Q: The target is a DUF1488 domain-containing protein from an unclassified Methylobacterium.

Target sequence: MVRINGGKQAMPLDRSQCGTPRVERGGTYLRWVMRDGDDAVTCRILADTLRELFDGPDADAVDLFLGNQSEVEQAAQERYAAMGAPDGVVELEHIDFI

Starting minibinder: QSLANMSLSELQRLLQELIQRWERVMNELEEEEQESQEEEEEEEEEESESRRRRLRRKLRRIRKLYRKIMERLRRYRRRA

Folding the sequences together gives this model.
Amino acid sequence: MVRINGGKQAMPLDRSQCGTPRVERGGTYLRWVMRDGDDAVTCRILADTLRELFDGPDADAVDLFLGNQSEVEQAAQERYAAMGAPDGVVELEHIDFI
Amino acid sequence: QSLANMSLSELQRLLQELIQRWERVMNELEEEEQESQEEEEEEEEEESESRRRRLRRKLRRIRKLYRKIMERLRRYRRRA
């Protein structure tokens, strides 16, 4: 048993293999990859959602992600643990950060 | 979906989700604080503090998002 310390089960998504985040659709979405064991899981969030969450209305989405990476990846881990990736994508929304 | 692009009904649904989440986080924080008072091990107390800090961050974010939603809802009221 690797995760016997309370609050932490074996988290499905692993930060150690997060690829470089990329913007999509002309900067509308930010996309990055996390891993569940050997499985690559795509994660995505609207750039405008990042700007609203982290108070950077004119900020670059990649910069916002990198500056808040631990919190964003934690939200992805939690959503994945709760809902999986039904369409192959973990899509984050405002609710996932609260 | 960006808050700027949400309809009135979408904002109202998000607001209801915030209220429910706020209540759950408050309950979890109260439970964690009660359990922390009974813990004597340093390792367990540090983990409990970490969980409490995370819950408090969630509350701060809920408050910030609530303010942004209410600002948007006020704009709809002025139009109506």
């Amino acid at each position: 048993m690797v995760r016997i310390n309370g609050g932490k089960q074996a988290m499905p998504l692993d930060r150690s293999q997060c690829g470089t985040p990329r913007v999509e659709r002309g900067g509308t979405y930010l996309r990055w990859v996390m891993r569940d064991g050997d499985d690559a899981v795509t994660c995505r969030i609207l750039a405008d959602t990042l700007r609203e969450l982290f108070d950077g209305p004119d900020a670059d989405a990649v910069d916002l992600f990198l500056g808040n990476q631990s919190e964003v990846e934690q939200a992805a881990q939690e959503r994945y643990a709760a809902m999986g990736a039904p369409d192959g994508v973990v899509e984050l929304e405002h609710i996932d950060f609260i | 979906q960006s808050l700027a692009n949400m309809s009135l009904s979408e904002l109202q649904r998000l607001l209801q989700e915030l209220i429910q989440r706020w209540e759950r986080v408050m309950n979890e924080l109260e439970e964690e604080e009660q359990e922390s008072q009974e813990e004597e091990e340093e390792e367990e107390e540090e983990e409990s503090e970490s969980r409490r800090r995370r819950l408090r961050r969630k509350l701060r974010r809920i408050r910030k998002l609530y303010r942004k939603i209410m600002e948007r809802l006020r704009r709809y009221r002025r139009r109506a």

A: All structures and binding changes here are computed, and none is confirmed by measurement.

Q: The first variant is L18->F + I62->V. These binder residues, one on each helix, both rest against the target's I98. How does it fare?

A: It is a far poorer predicted binder than the start, which remains the incumbent. No reliable binding mode emerges. A larger side chain on one side and a smaller one on the other may spoil the fit around I98.

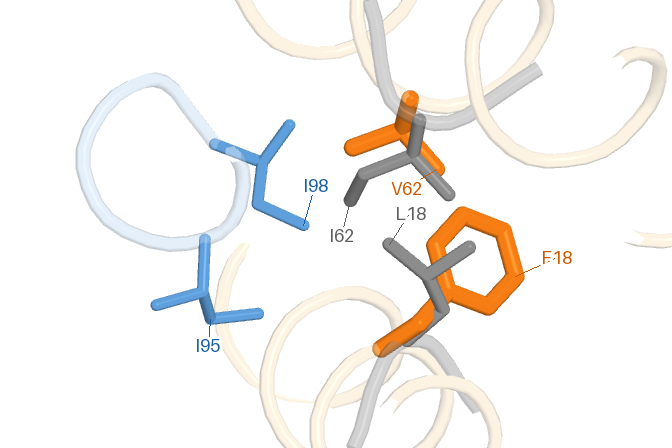
L18->F + I62->V near target I95 and I98, with old side chains gray, new ones orange and target residues blue. Dashes in these pictures mark polar contacts in a single prediction; a bond that most other predictions lack is treated as absent in the text.

Q: What about S2->E + L3->V, in the binder's opening loop? S2 grazes target L46, D48, T49, E52 and H94. L3 lies against E52 and H94, and its backbone hydrogen-bonds to E52.

A: This is inferior by the score, with an uncertain placement, and is dropped. Glutamate may be repelled by the target's acidic D48 and E52, or valine may be too short.

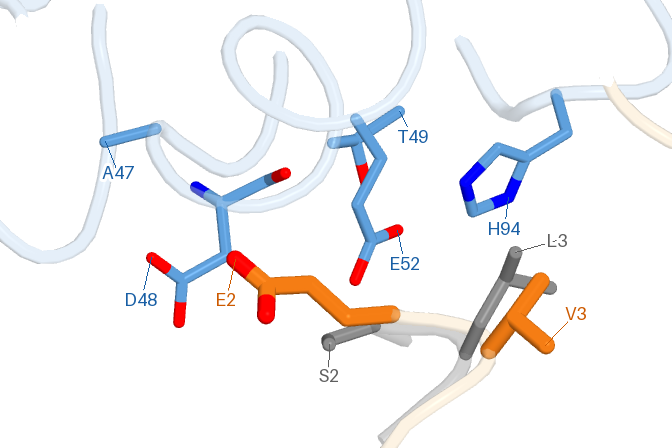
S2->E + L3->V, overlaid on the earlier design's pose, with target A47, D48, T49, E52 and H94.

Q: Consider L14->F + K64->R. L14, on the first helix, just brushes target I95; K64, on the second, forms a salt bridge with target D55.

A: The pair is predicted to be advantageous and becomes the incumbent. F14 settles against target H94 and I98, while R64 only skims L53 and D55. Binder R57 gains a salt bridge to target E71, and binder R61 reaches L53. The ring plausibly fills space that leucine leaves open, though neither replacement is tested alone.

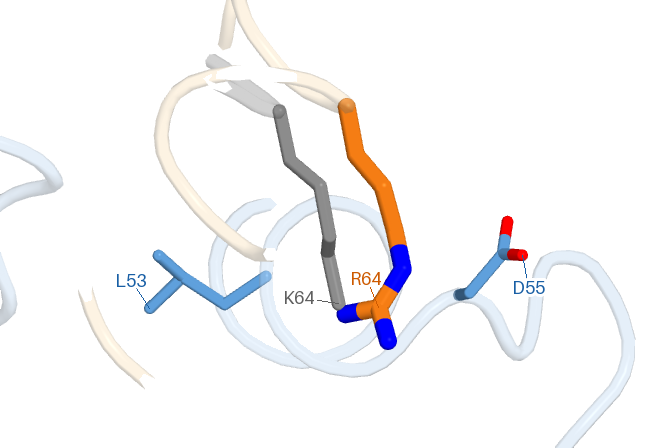
K64->R beside target L53 and D55.

Q: How does L3->I + L65->S compare? Both leucines touch target H94, and L3 also holds E52.

A: The prediction is that it is severely damaging, so the incumbent stands. I3 keeps the backbone bond to E52 but leans only on H94, and S65 hydrogen-bonds to H94. Binder F14 gains target I95, while binder R61 stops packing against F97. A hydrogen bond may be poor compensation for leucine's nonpolar bulk.

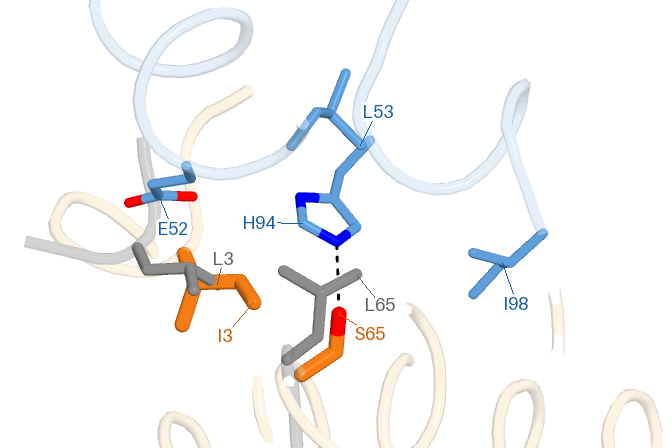
L3->I + L65->S with target E52, L53, H94 and I98.

Q: Take S2->L + K58->Y. S2 lightly touches the target around D48, and K58, on the second helix, lies against target I98.

A: It is far inferior by the score and is discarded. With no dependable model of the complex, the cause is unclear, but a rigid ring may fit beside I98 less easily than lysine's flexible chain.

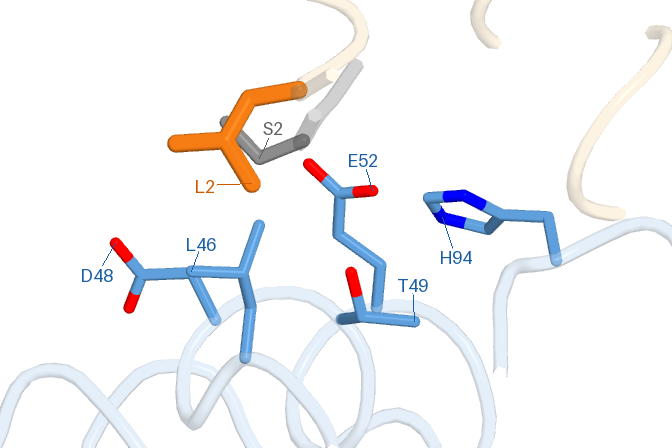
S2->L with target L46, D48, T49, E52 and H94.

Q: And R21->W + L65->I? R21, on the first helix, covers target I95 and I98 and hydrogen-bonds to the I98 backbone. L65 starts out against target H94.

A: This is a much poorer predicted binder, without a settled placement, and is not kept. I98 ends the target sequence, so its modelled terminal carboxylate may favor arginine's positive charge, which tryptophan lacks. Isoleucine's branching could also contribute.

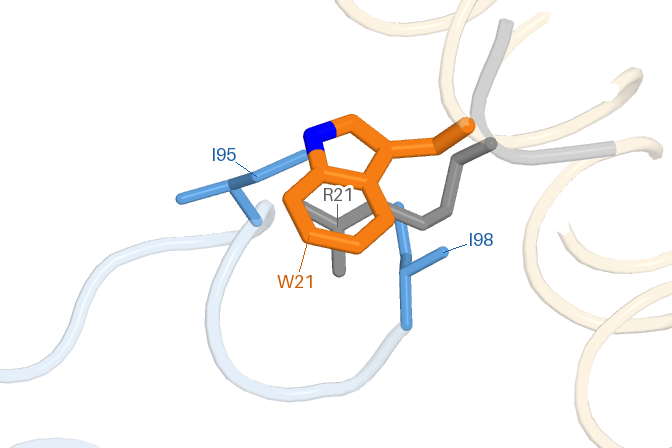
R21->W beside target I95 and I98.

Q: What happens with L3->R + R61->E? L3 sits on target E52 and H94. R61, on the second helix, touches target L53, F97 and I98, pairs with E71 and hydrogen-bonds to the F97 backbone.

A: The variant is predicted to be highly damaging and is rejected; its docking is unresolved. Glutamate at binder position 61 would turn attraction to target E71 into repulsion and cannot donate the hydrogen bond. Losing L3 may add to the cost.

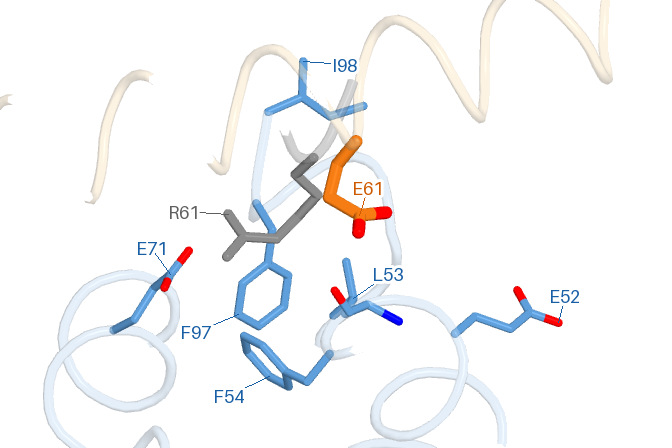
R61->E amid target E52, L53, F54, E71, F97 and I98.

Q: Now R21->H + K58->Y. Both original residues contact target I98, and R21 also touches I95.

A: By the score it is greatly inferior, with no trustworthy arrangement, so the incumbent holds. Histidine is shorter than arginine and mostly neutral, which may leave the target's chain end without a partner. Y58 appears in another poor variant too, so the blame cannot be divided.

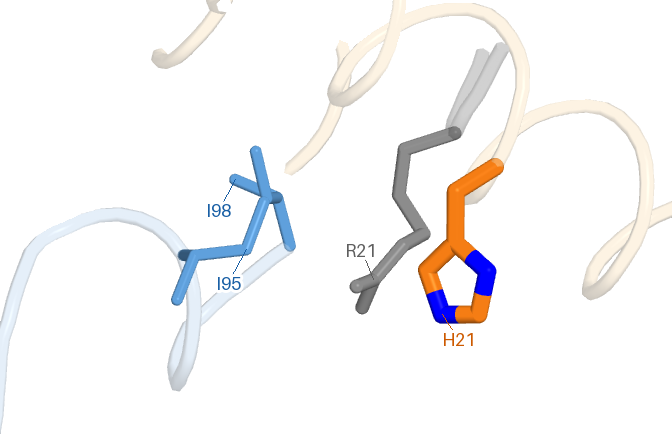
R21->H, overlaid on the earlier design's pose, with target I95 and I98.

Q: How about F14->M + R21->M? F14 covers target H94 and I98, and R21 combines contact with I95 and I98 with its hydrogen bond.

A: This makes a far poorer predicted binder and is set aside. M14 hardly reaches H94. M21 still touches I95 and I98 but loses the hydrogen bond. Binder R57 also loses its salt bridge to target E71, and binder R61 its packing on L53. Nonpolar character alone seems insufficient for this pair of positions.

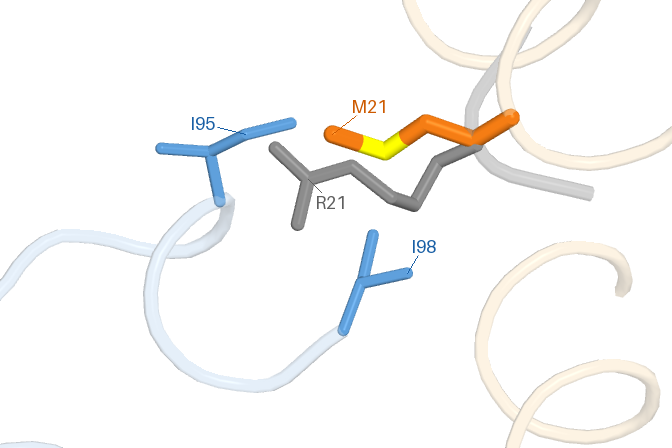
R21->M with target I95 and I98.

Q: Consider Q1->V + K68->M. Q1 grazes target L46, T49 and H94. K68, on the second helix, rests on target E52 and forms a salt bridge with D55.

A: It is superior by the score and takes over as incumbent. V1 makes the same faint contacts, M68 stays on E52 without the salt bridge, and binder S2 now sits against target D48. An exposed salt bridge may be worth little here, though the contacts do not show which replacement helps.

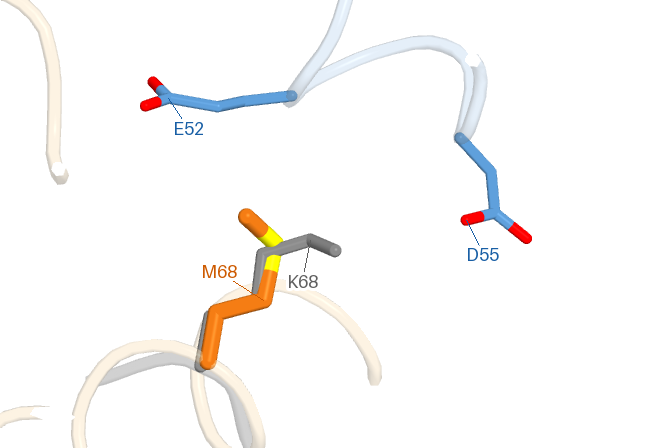
K68->M beside target E52 and D55.

Q: What of S2->D + E17->P? S2 touches target D48, and E17, within the first helix, touches target I95.

A: The predicted damage is large, no convincing complex forms, and the variant is dropped. Aspartate would face another negative charge, while proline breaks a helix's backbone hydrogen bonding. Either could be responsible.

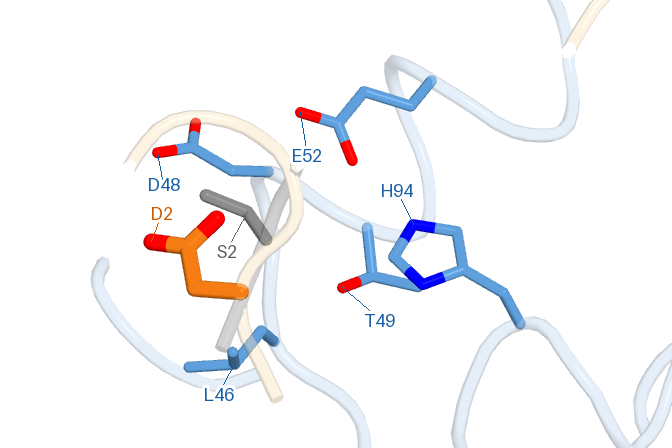
S2->D, overlaid on the earlier design's pose, with target L46, D48, T49, E52 and H94.

Q: Take V1->A + E44->D. V1 skims target L46, T49 and H94; E44, on the second helix, has no lasting target contact.

A: These are predicted to be tolerated, with essentially no change, so the incumbent stays. A1 skims the same residues and D44 remains out of contact. Valine's extra bulk apparently matters little.

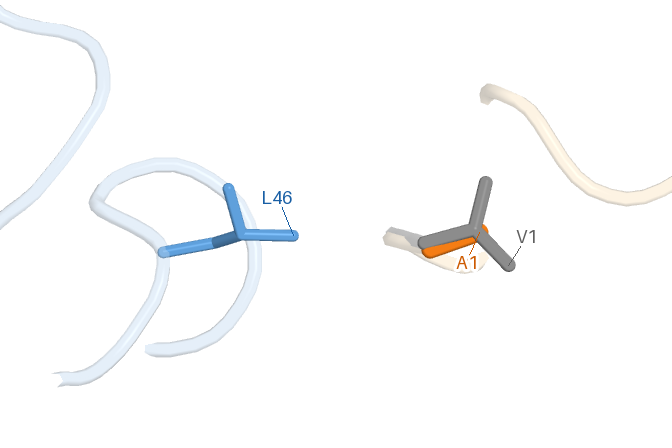
V1->A near target L46.

Q: And F14->Y + S48->A? F14 lies against target H94 and I98, while binder S48, on the second helix, makes no regular contact.

A: The result is far inferior by the score and is not adopted. Y14 keeps H94 but loses I98, and A48 stays clear of the target. The added hydroxyl is the likelier cause, perhaps because it is awkward to bury and shifts the ring.

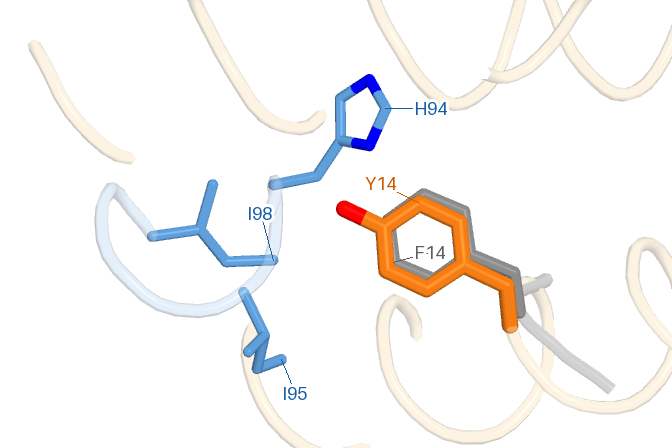
F14->Y with target H94, I95 and I98.

Q: How does V25->N + E40->Q do? V25 is on the first helix and E40 in the connecting loop; neither consistently touches the target.

A: It is a better predicted binder and the new incumbent. N25 hydrogen-bonds to the backbone of target I98, and binder R57 now packs against target E71. Q40 remains out of contact. Asparagine supplies a donor that valine lacks, a plausible explanation, although removing a negative charge may also help against this acidic surface.

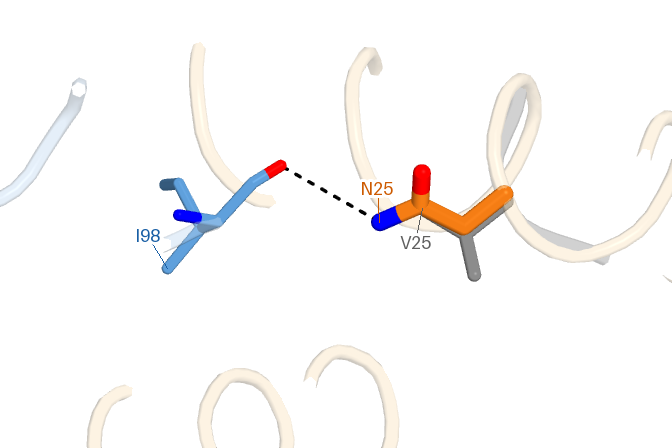
V25->N beside target I98.

Q: What about L3->I + Q20->S? L3 holds target E52 and H94, and Q20, on the first helix, has no stable contact.

A: The variant is level by the score and is not carried forward. I3 preserves leucine's contacts, S20 makes none, and binder L65 regains target H94. Since isoleucine is acceptable here, L65->S probably drives the loss in the earlier variant containing L3->I.

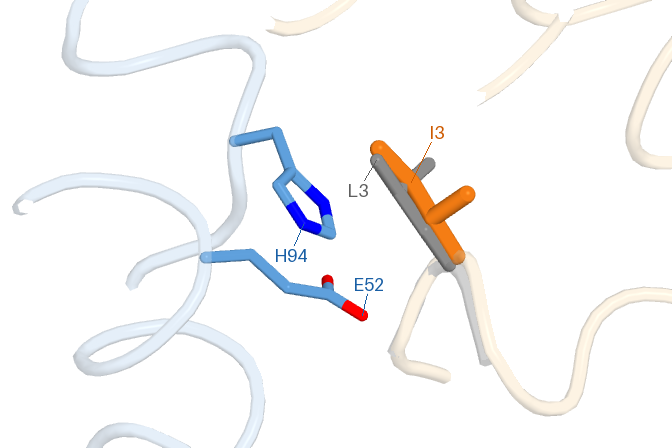
L3->I with target E52 and H94.

Q: Consider K58->L + I62->R. Both second-helix residues rest against target I98.

A: This is predicted to be strongly damaging, leaving the incumbent in place. L58 merely brushes target F97. R62 touches I98 and hydrogen-bonds to its backbone, and binder F14 gains I95. But binder N25 loses its bond to I98, R54 its salt bridge to target E78, and R57 its packing against target E71. The long arginine may displace an already well-fitted chain end.

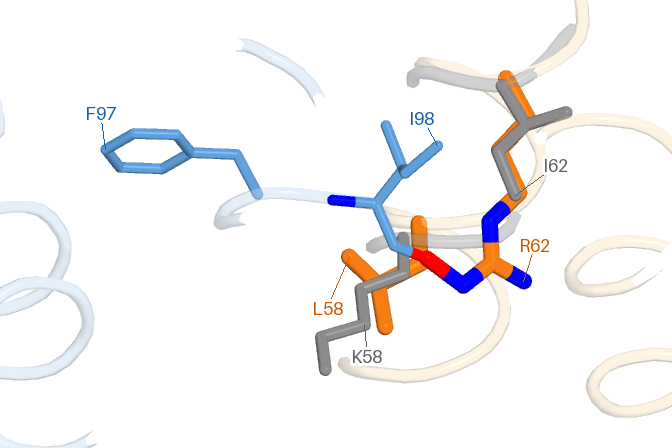
K58->L + I62->R with target F97 and I98.

Q: Now A4->K + E32->V. The backbone of A4, in the opening loop, hydrogen-bonds to target E52. E32, on the first helix, makes no steady contact.

A: The pair is predicted to be tolerated but no better, and the incumbent remains. K4 keeps the backbone bond and lies against target D48, forming a salt bridge; V32 stays out of contact. The cost of stripping water from the charges may cancel their attraction.

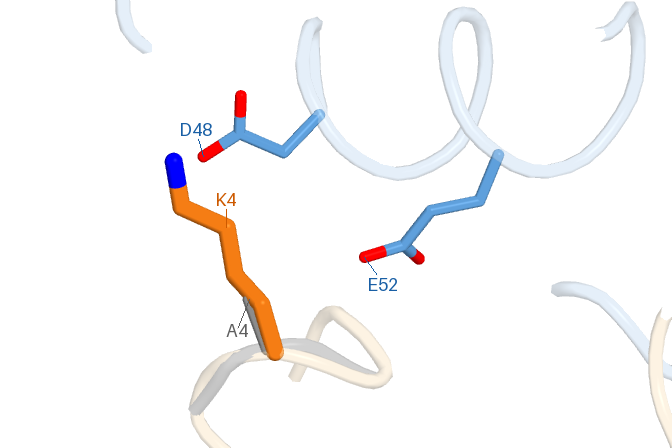
A4->K with target D48 and E52.

Q: And I19->N + E71->R? Binder I19 and binder E71, on the first and second helices, both lack persistent target contacts.

A: It is an about equal predicted binder, so nothing is carried forward. Neither new residue engages the target, which probably explains why even a charge reversal makes little difference.

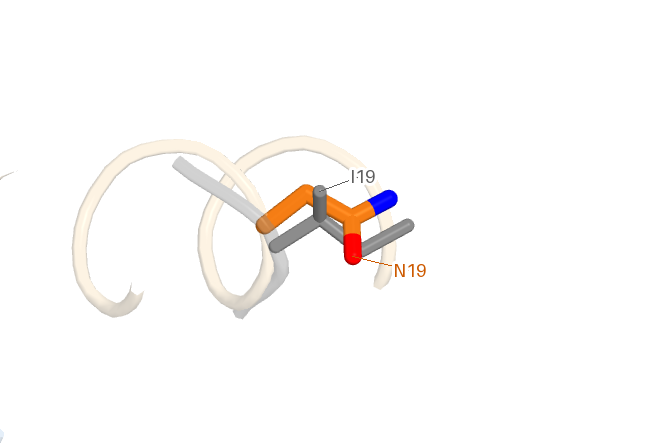
I19->N, with no target residue near enough to draw.

Q: How does A4->L + E17->P fare? A4 bonds through its backbone to target E52, and E17 touches target I95.

A: It is much inferior by the score, has no reliable placement and is rejected. Both variants with P17 fare badly, while position 4 accepts a large lysine, so disruption of the helix by proline is the likelier cause.

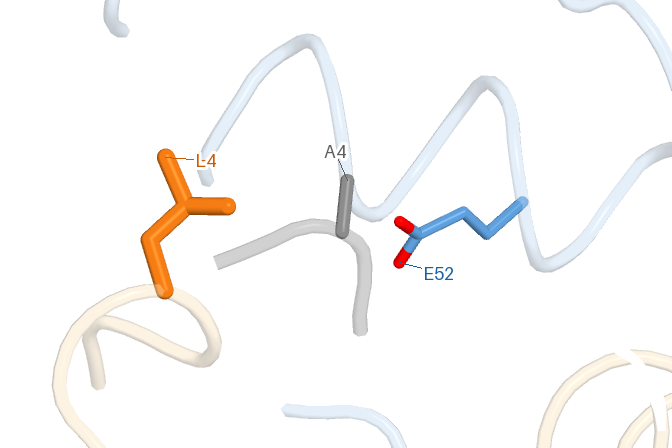
A4->L, overlaid on the earlier design's pose, with target E52.

Q: Which design is best overall?

A: The one carrying Q1->V + L14->F + V25->N + E40->Q + K64->R + K68->M. It is a far better predicted binder than the start, with a confidently modelled interface.

Final sequence: VSLANMSLSELQRFLQELIQRWERNMNELEEEEQESQEEQEEEEEEESESRRRRLRRKLRRIRRLYRMIMERLRRYRRRA

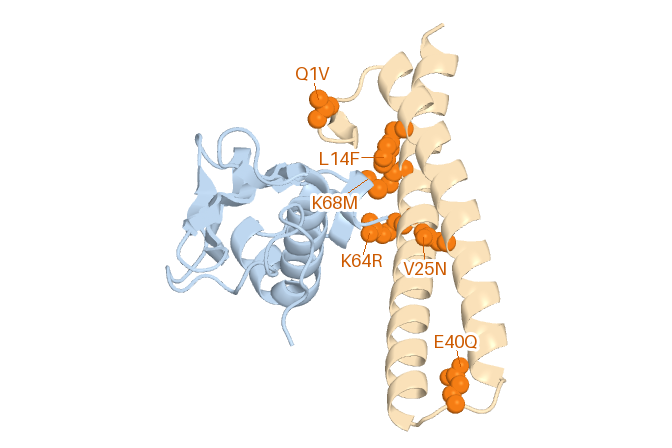
The whole final complex, with the target pale blue, the binder pale orange and side chains that differ from the start as orange spheres.

Q: What does this target want from a binder?

A: The predictions favor a close fit around target I98 and nearby H94, I95 and F97. Binder F14, I62 and the chain of K58 supply nonpolar contact, while R21 and N25 hydrogen-bond to the target's terminal backbone. Leucines at 18 and 65 appear worth keeping.

Along the second helix, they favor arginines: binder R54 pairs with target E78, and R57 and R61 with target E71. R61 also bonds to the backbones of target L53 and F97, and R64 to those of E52 and L53. Binder M68 covers target E52 without needing a charge. In the opening loop, a small serine suits position 2, leucine or isoleucine suits position 3, and the backbone at 3 and 4 holds target E52.

They disfavor acidic residues at binder positions 2 and 61, proline at 17, tyrosine or methionine at 14, replacing R21, and reshaping the side chains around target I98. Because replacements come in pairs, these assignments remain inferences, and an added salt bridge or hydrogen bond does not by itself ensure better predicted binding.